# Minibinder variants against a bacterial Sel1 repeat family protein

The target is a bacterial Sel1 repeat family protein.

Target sequence: MTRQDFNHLERTAKKLIGDGNVVDAIKIYLFMSDGDASLDAGYLGERLGICYEQLGDLHAAKYWYGRAVEENPEVRLEAAQAYERLSNVGIDHLV

Starting binder sequence: MNLQEMLAFMLAASARWQELTEKEVHGRITDAERAELERIKQSPVYKNLPRRYHEAAEAYEAAQ

Computed backbone of the complex, before any changes:
């Protein structure tokens, strides 16, 4: 996937989110993540985590935040915070 | 195919592999389903979607 292809898909995903269509935005971000996840430096993992958290799939959200941190732990601080938030909530509320 | 038609095609084409990817994320994907996911990713139609969408988006912008 070229950088130009990536940029057009990214704009589309952001527009879908702005329209409230998080489900379709996930489809676009997943498609982008397969193309060249190493070039995004964990960006797509962070976006996917946010989208799945909005939908209430906290397992998928935690998975993608973890992928984002694994790809670029020094830059994806928001994903790292979210990953720990989900860890703590899951552990603290296991009854 | 115009931009809106190309977007609808990409979204429809993504439905099955999104389902398979979510199974992978939840640890529920079978070996057969993983092979299906790889076949979709290696198909020429799938590999060409980013470029075709880019071309449709540029044509739309040029016409505005």
């Amino acid at each position: 996937m070229t950088r130009q292809d990536f940029n057009h898909l990214e704009r589309t995903a952001k527009k879908l989110i702005g329209d409230g269509n998080v489900v379709d935005a996930i489809k676009i971000y997943l498609f982008m993540s397969d193309g060249d996840a190493s070039l995004d430096a964990g960006y797509l993992g962070e976006r996917l985590g946010i989208c799945y958290e909005q939908l209430g799939d906290l397992h998928a959200a935690k998975y993608w935040y973890g992928r984002a941190v694994e790809e670029n732990p020094e830059v994806r601080l928001e994903a790292a915070q979210a990953y720990e938030r989900l860890s703590n909530v899951g552990i603290d509320h296991l009854v | 195919m115009n931009l809106q038609e190309m977007l609808a095609f990409m979204l429809a084409a993504s439905a099955r592999w999104q389902e398979l990817t979510e199974k992978e994320v939840h640890g529920r994907i079978t070996d057969a389903e993983r092979a299906e996911l790889e076949r979709i990713k290696q198909s020429p139609v799938y590999k060409n979607l980013p470029r075709r969408y880019h071309e449709a988006a540029e044509a739309y912008e040029a016409a505005q």

All structures and effects on binding described here are computed predictions, not measurements.

## Helix 1 and the start of helix 3

The first mutant changes binder Glu22 to His. This helix 1 glutamate lies against target Tyr52 and hydrogen-bonds to it. Computed binding is essentially unchanged, so the starting design remains the running best. His22 only grazes target Tyr52 and Asp57, which suggests that the hydrogen bond contributes little.

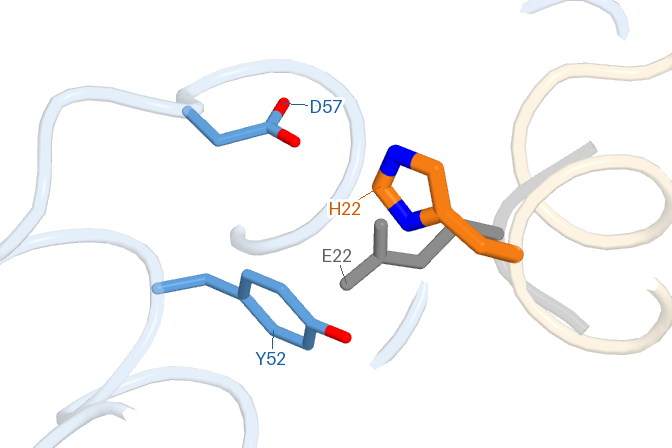
Glu22 to His beside target Tyr52 and Asp57, with the old side chain gray, the new one orange and target residues blue. The close-ups each come from a single predicted structure, whose polar contacts are dashed; a bond that most other predictions lack is treated as absent in the text.

Binder Leu11 to Asp replaces a helix 1 side chain that rests on target Asp24, Lys27 and Ile28. Computed binding goes down sharply, and the binder cannot be placed reliably. A carboxylate here probably gives up nonpolar contact while bringing negative charge close to target Asp24.

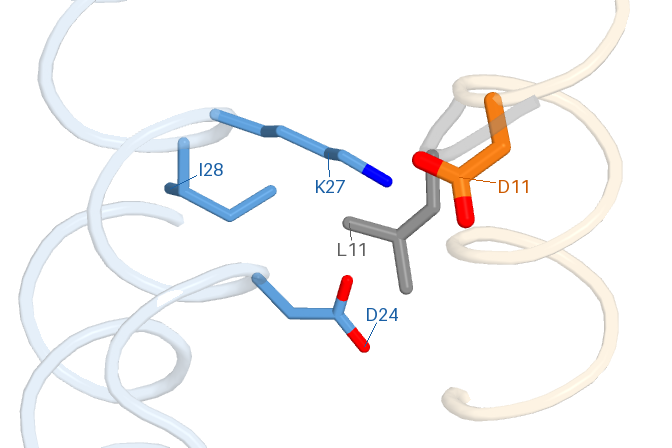
Leu11 to Asp, overlaid on the earlier design's pose, with target Asp24, Lys27 and Ile28.

One helical turn earlier, binder Leu7 to Gly removes a side chain that touches target Thr12. The mutant ranks far lower and has no dependable bound position. Both the lost packing and glycine's tendency to loosen a helix could be responsible.

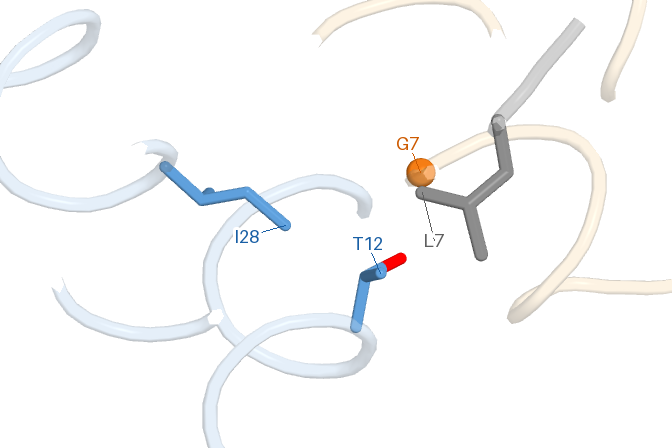
Leu7 to Gly, with target Thr12 and Ile28.

In helix 3, binder Arg51 to Pro alters a residue that only brushes target Asp5. The substitution is predicted to diminish binding greatly, leaving the complex uncertain. With so little contact to lose, the likelier cause is the backbone: proline lacks the amide hydrogen used in helical hydrogen bonds and may distort helix 3.

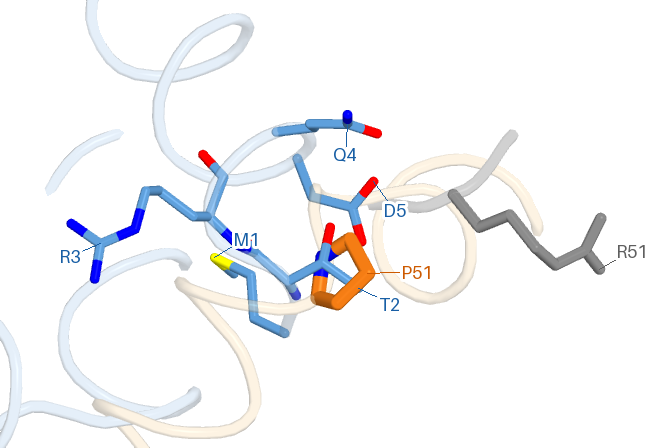
Arg51 to Pro, superimposed on the earlier design's pose, with target Met1 through Asp5.

The next mutant pairs binder Leu11 to Ser with His26 to Met. Leu11 contacts target Asp24, Lys27 and Ile28, while His26, at the end of helix 1, leans on target His59 and hydrogen-bonds to Asp57. The pair is computed to be strongly unfavorable, with no trustworthy arrangement of the chains. A small polar serine would cover less of the target, and methionine cannot donate the hydrogen bond, but the two effects cannot be separated.

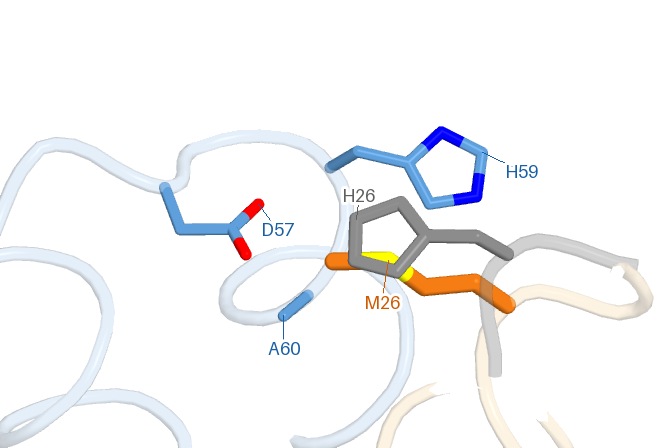
His26 to Met, overlaid on the earlier design's pose, with target Asp57, His59 and Ala60.

Binder Leu11 to Tyr offers an aromatic ring to the same patch of target Asp24, Lys27 and Ile28. This mutant is predicted to bind more weakly. Tyr11 keeps only the contact with target Lys27. It costs less than aspartate does, but its long, flat shape seems to fit less well than a branched leucine.

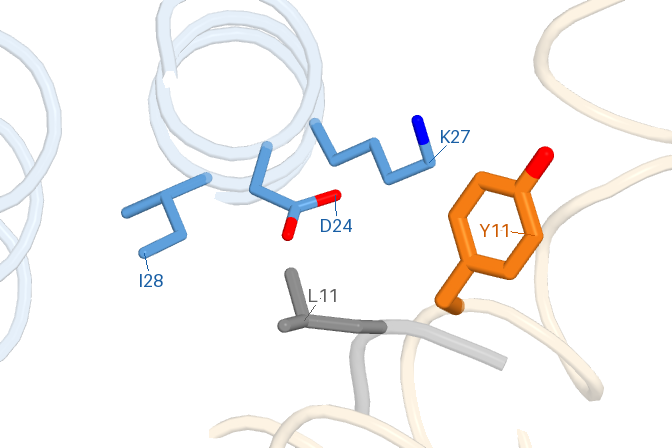
Leu11 to Tyr, with target Asp24, Lys27 and Ile28.

## The target's first helix and central surface

Binder Glu22 to Ile comes together with His54 to Tyr. Glu22 hydrogen-bonds to target Tyr52, and His54, in helix 3, sits against target Gln4, Asp5 and His8 with a hydrogen bond to Asp5. Computed binding holds level, and neither substitution is kept. Ile22 still touches target Tyr52, while Tyr54 keeps the same neighbors and moves its hydrogen bond to target Gln4. Elsewhere, binder Gln18 gains a hydrogen bond to the backbone of target Val23, and binder Lys41 loses its salt bridge to target Asp34. These gains and losses may cancel.

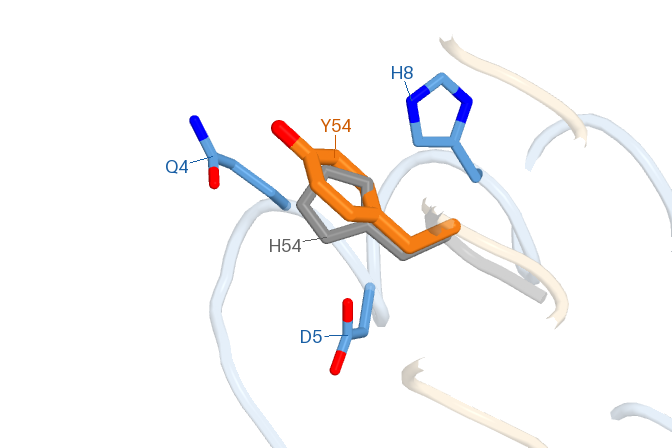
His54 to Tyr, with target Gln4, Asp5 and His8.

Binder Val25 to Leu enlarges a helix 1 residue nestled against target Ala60, Tyr63 and Trp64, with a backbone hydrogen bond to target His59. The mutant ranks about the same, and valine stays. Leu25 makes the same contacts, so this largely aromatic patch appears to accept an extra carbon without rewarding it.

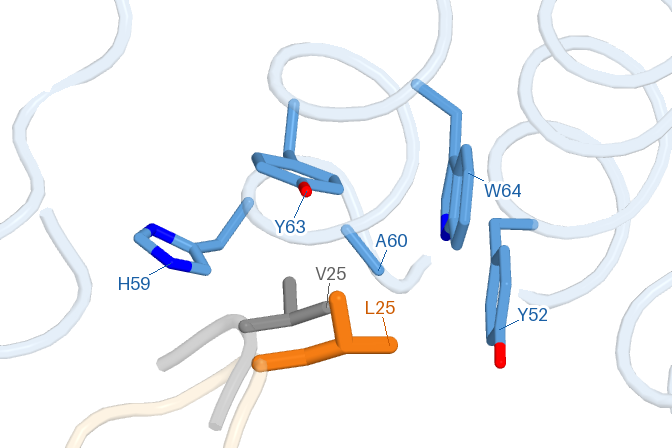
Val25 to Leu, with target Tyr52, His59, Ala60, Tyr63 and Trp64.

Midway along helix 1, binder Ser14 to Asp changes a residue in only light contact with target Lys27. Computed binding goes down steeply, and no reliable complex emerges. Although the lysine offers an opposite charge, aspartate may be too large or too costly to strip of water here, and it may also destabilize the helix.

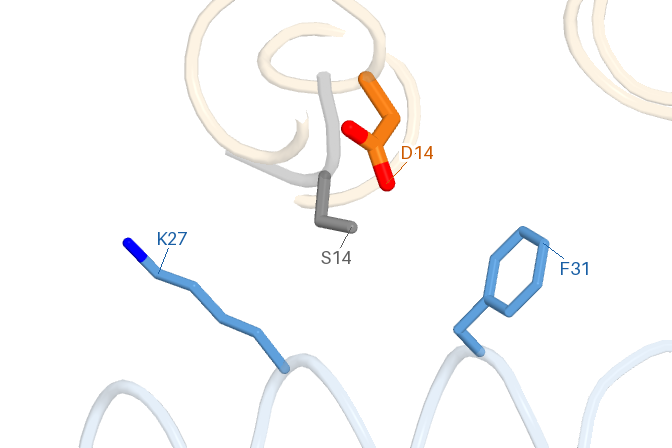
Ser14 to Asp, with target Lys27 and Phe31.

Binder Trp17 to Phe is combined with His54 to Thr. Trp17, in helix 1, covers target Leu30, Phe31 and Asp34, while His54 meets target Gln4, Asp5 and His8. The pair is predicted to boost binding greatly, and this mutant becomes the running best. Phe17 keeps the tryptophan's partners, and Thr54 touches target Gln4 and His8 while preserving the hydrogen bond to Asp5. Binder Glu58 gains a hydrogen bond to target Gln4, although binder Glu22 now lies near the like charge of target Asp57. Smaller side chains may let the helices settle better, but neither substitution can be credited alone.

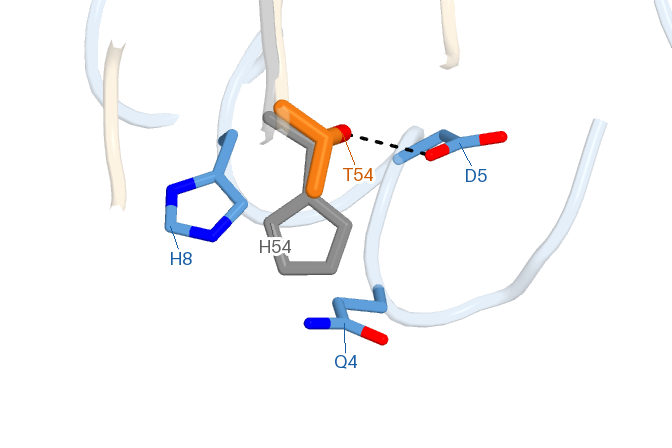
His54 to Thr, with target Gln4, Asp5 and His8.

## The helix ends and the surface around target Leu9 and Phe31

With Phe17 and Thr54 carried forward, the next mutant changes binder His26 to Ala and Glu61 to Tyr. His26 engages target Asp57 and His59, and Glu61, late in helix 3, forms a salt bridge with target Arg11. The mutant ranks far below the running best, and its placement is uncertain. Removing polar links at opposite ends of the interface is a plausible cause, though either loss could dominate.

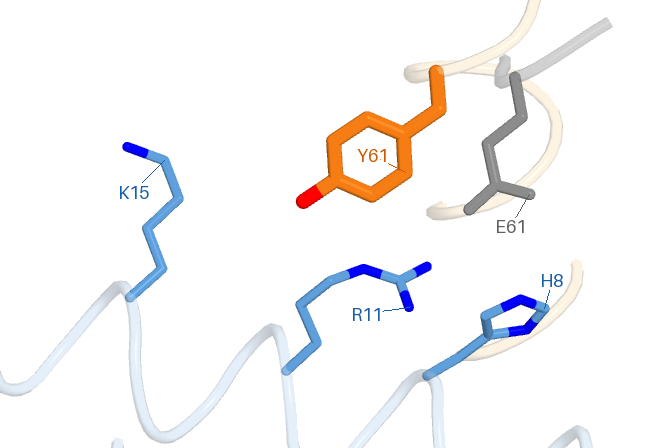
Glu61 to Tyr, with target His8, Arg11 and Lys15.

Binder Met10 to Ile and Glu22 to Lys both fall in helix 1. Met10 reaches target Leu9 and Phe31, and Glu22 bonds to target Tyr52 near Asp57. The combination is predicted to bind much more weakly. Lys22 forms a salt bridge with target Asp57, but Ile10 touches only target Phe31. Binder Phe17 loses contact with that ring, and the hydrogen bonds from binder Gln18 to the target Lys27 backbone and from binder Tyr46 to target Asp34 disappear. The new charge pair apparently cannot offset a looser center, perhaps caused by isoleucine branching close to the backbone.

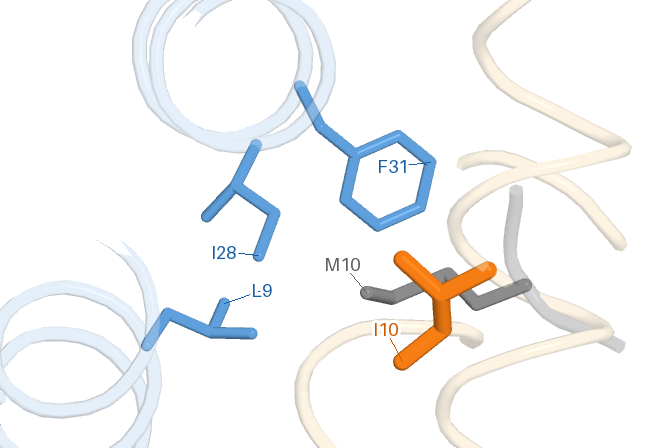
Met10 to Ile, with target Leu9, Ile28 and Phe31.

Binder Glu22 to Ile returns, this time with Tyr53 to Gln. Glu22 contacts target Tyr52, while Tyr53, in helix 3, lies across target His8, Leu9 and Thr12 and hydrogen-bonds to the threonine. The result is computed to be highly unfavorable, with no well-defined binding mode. Since Ile22 is tolerated in an earlier pairing, suspicion falls on the loss of the Tyr53 ring, although that change is not tested alone.

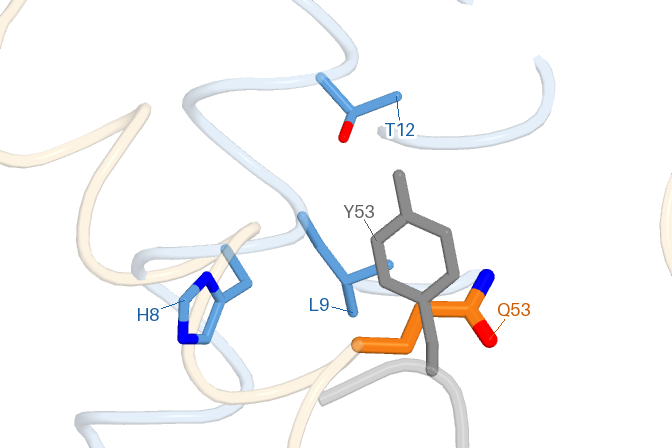
Tyr53 to Gln, superimposed on the earlier design's pose, with target His8, Leu9 and Thr12.

Binder Met10 to Leu accompanies Phe17 to Trp, which restores the starting residue there. Met10 touches target Leu9 and Phe31, and Phe17 touches target Leu30, Phe31 and Asp34. Computed binding hardly moves, and the running best stands. Leu10 meets target Ile28 and Phe31, while Trp17 retains only target Asp34. This hints that Thr54 matters more than Phe17 in the earlier gain, unless Leu10 is compensating for the tryptophan.

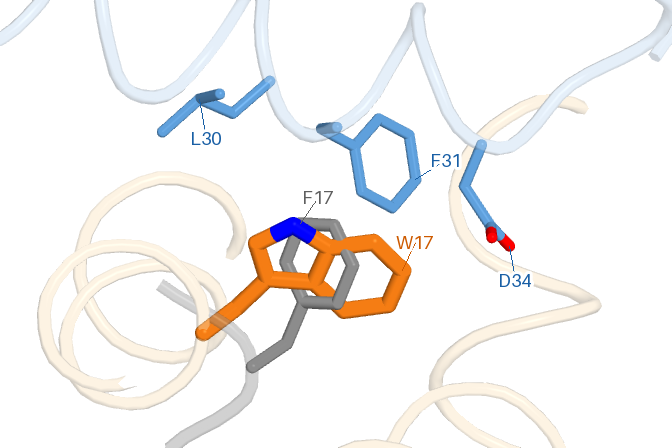
Phe17 to Trp, with target Leu30, Phe31 and Asp34.

## The loop after helix 1 and the faces of helices 1 and 3

Binder Gly27 to Asn adds a side chain at a loop position with no consistent target contact. The substitution is computed to be neutral and is not kept. Asn27 only skims target Asp92, probably too lightly to matter.

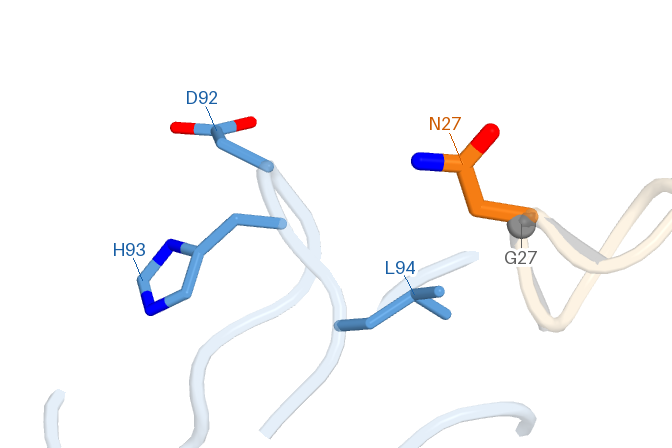
Gly27 to Asn, with target Asp92, His93 and Leu94.

Binder Gln18 to Thr shortens a helix 1 residue that lies on target Lys27 and Leu30 and hydrogen-bonds to the lysine's backbone. Computed binding goes up, making this mutant the running best. Thr18 keeps both neighbors without the hydrogen bond, and binder Thr21 now reaches target Leu30. Binder Glu22 is no longer close to target Asp57, while binder Met10 loses target Phe31. The shorter side chain may permit a small shift that improves packing around target Leu30 and eases charge repulsion.

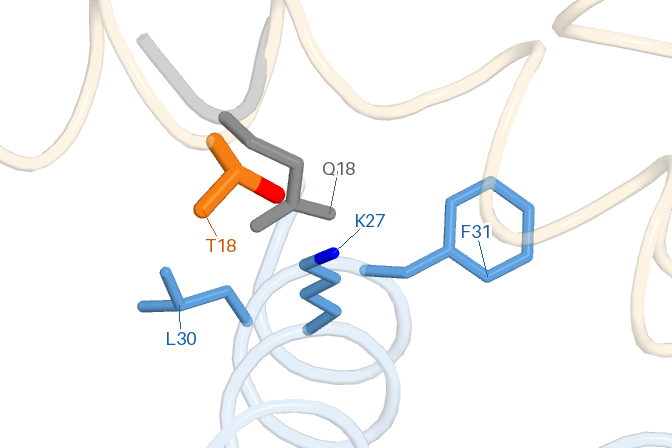
Gln18 to Thr, with target Lys27, Leu30 and Phe31.

With Thr18 also in place, binder Leu11 to Met is paired with Glu58 to Pro. Leu11 still rests on target Asp24, Lys27 and Ile28, and Glu58, in helix 3, hydrogen-bonds to target Gln4 and His8. The pair is predicted to diminish binding severely, and the binder has no reliable position. Proline cannot make those hydrogen bonds and probably disrupts the helix. Methionine may add to the loss, since the other mutants lacking Leu11 also rank lower.

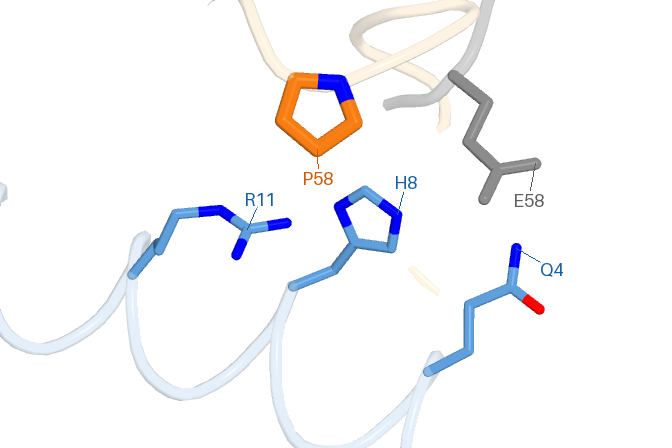
Glu58 to Pro, overlaid on the earlier design's pose, with target Gln4, His8 and Arg11.

Binder Phe17 to Tyr and Tyr53 to Leu alter two aromatic residues, the first facing target Leu30, Phe31 and Asp34 and the second target His8, Leu9 and Thr12. The mutant ranks lower than the running best. Tyr17 contacts only target Leu30, hydrogen-bonding to its backbone, and Leu53 reaches only target Leu9. Binder Met10 picks up target Ile28 and Phe31, but binder Tyr46 loses its hydrogen bond to target Asp34, and binder Glu58 no longer rests against target His8. Narrower coverage at both substituted positions likely outweighs the gains.

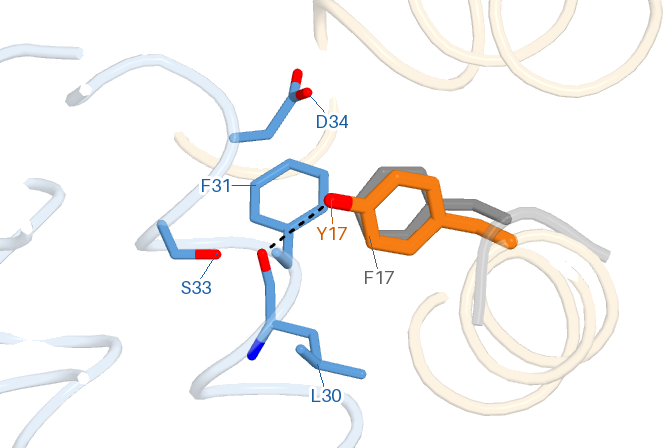
Phe17 to Tyr, with target Leu30, Phe31, Ser33 and Asp34.

## The whole interface

The best design overall carries Trp17 to Phe, Gln18 to Thr and His54 to Thr. It ranks far higher than the start, and its interface is predicted with confidence.

Final binder sequence: MNLQEMLAFMLAASARFTELTEKEVHGRITDAERAELERIKQSPVYKNLPRRYTEAAEAYEAAQ

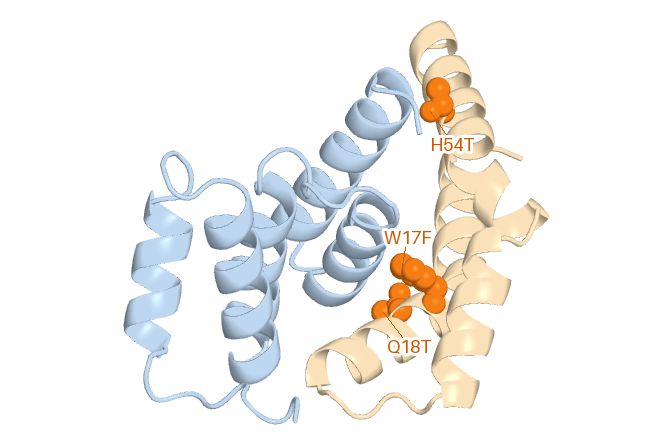
The final complex, with the target pale blue, the binder pale orange and the side chains that differ from the start as orange spheres.

Against this target, the predictions favor a mostly nonpolar face on binder helix 1. Leucine is preferred at position 7, against target Thr12, and at 11, against target Asp24, Lys27 and Ile28. Around target Leu30 and Phe31, they favor an aromatic residue at 17 and a compact threonine at 18, with methionine or possibly leucine at 10 and a small serine at 14. Binder Tyr46, Leu49 and Pro50 also surround target Phe31, and binder Lys41 pairs with target Asp34, though none of these is varied.

On binder helix 3, the favored set is Tyr53 across target His8, Leu9 and Thr12, a small hydrogen-bonding Thr54 by target Asp5, and glutamates at 58 and 61 facing target Gln4, His8 and Arg11. At the other end of the interface, valine or leucine suits binder position 25, and His26 supplies a hydrogen bond to target Asp57. Support for positions 10, 17, 26, 53, 54, 58 and 61 comes only from paired substitutions. Binder positions 22 and 27 appear to allow some freedom.

The predictions disfavor proline at binder positions 51 and 58, glycine at 7, aspartate at 14, and polar or bulky residues at 11. They also suggest that a new salt bridge or hydrogen bond is a poor trade for broad packing at the center of the interface.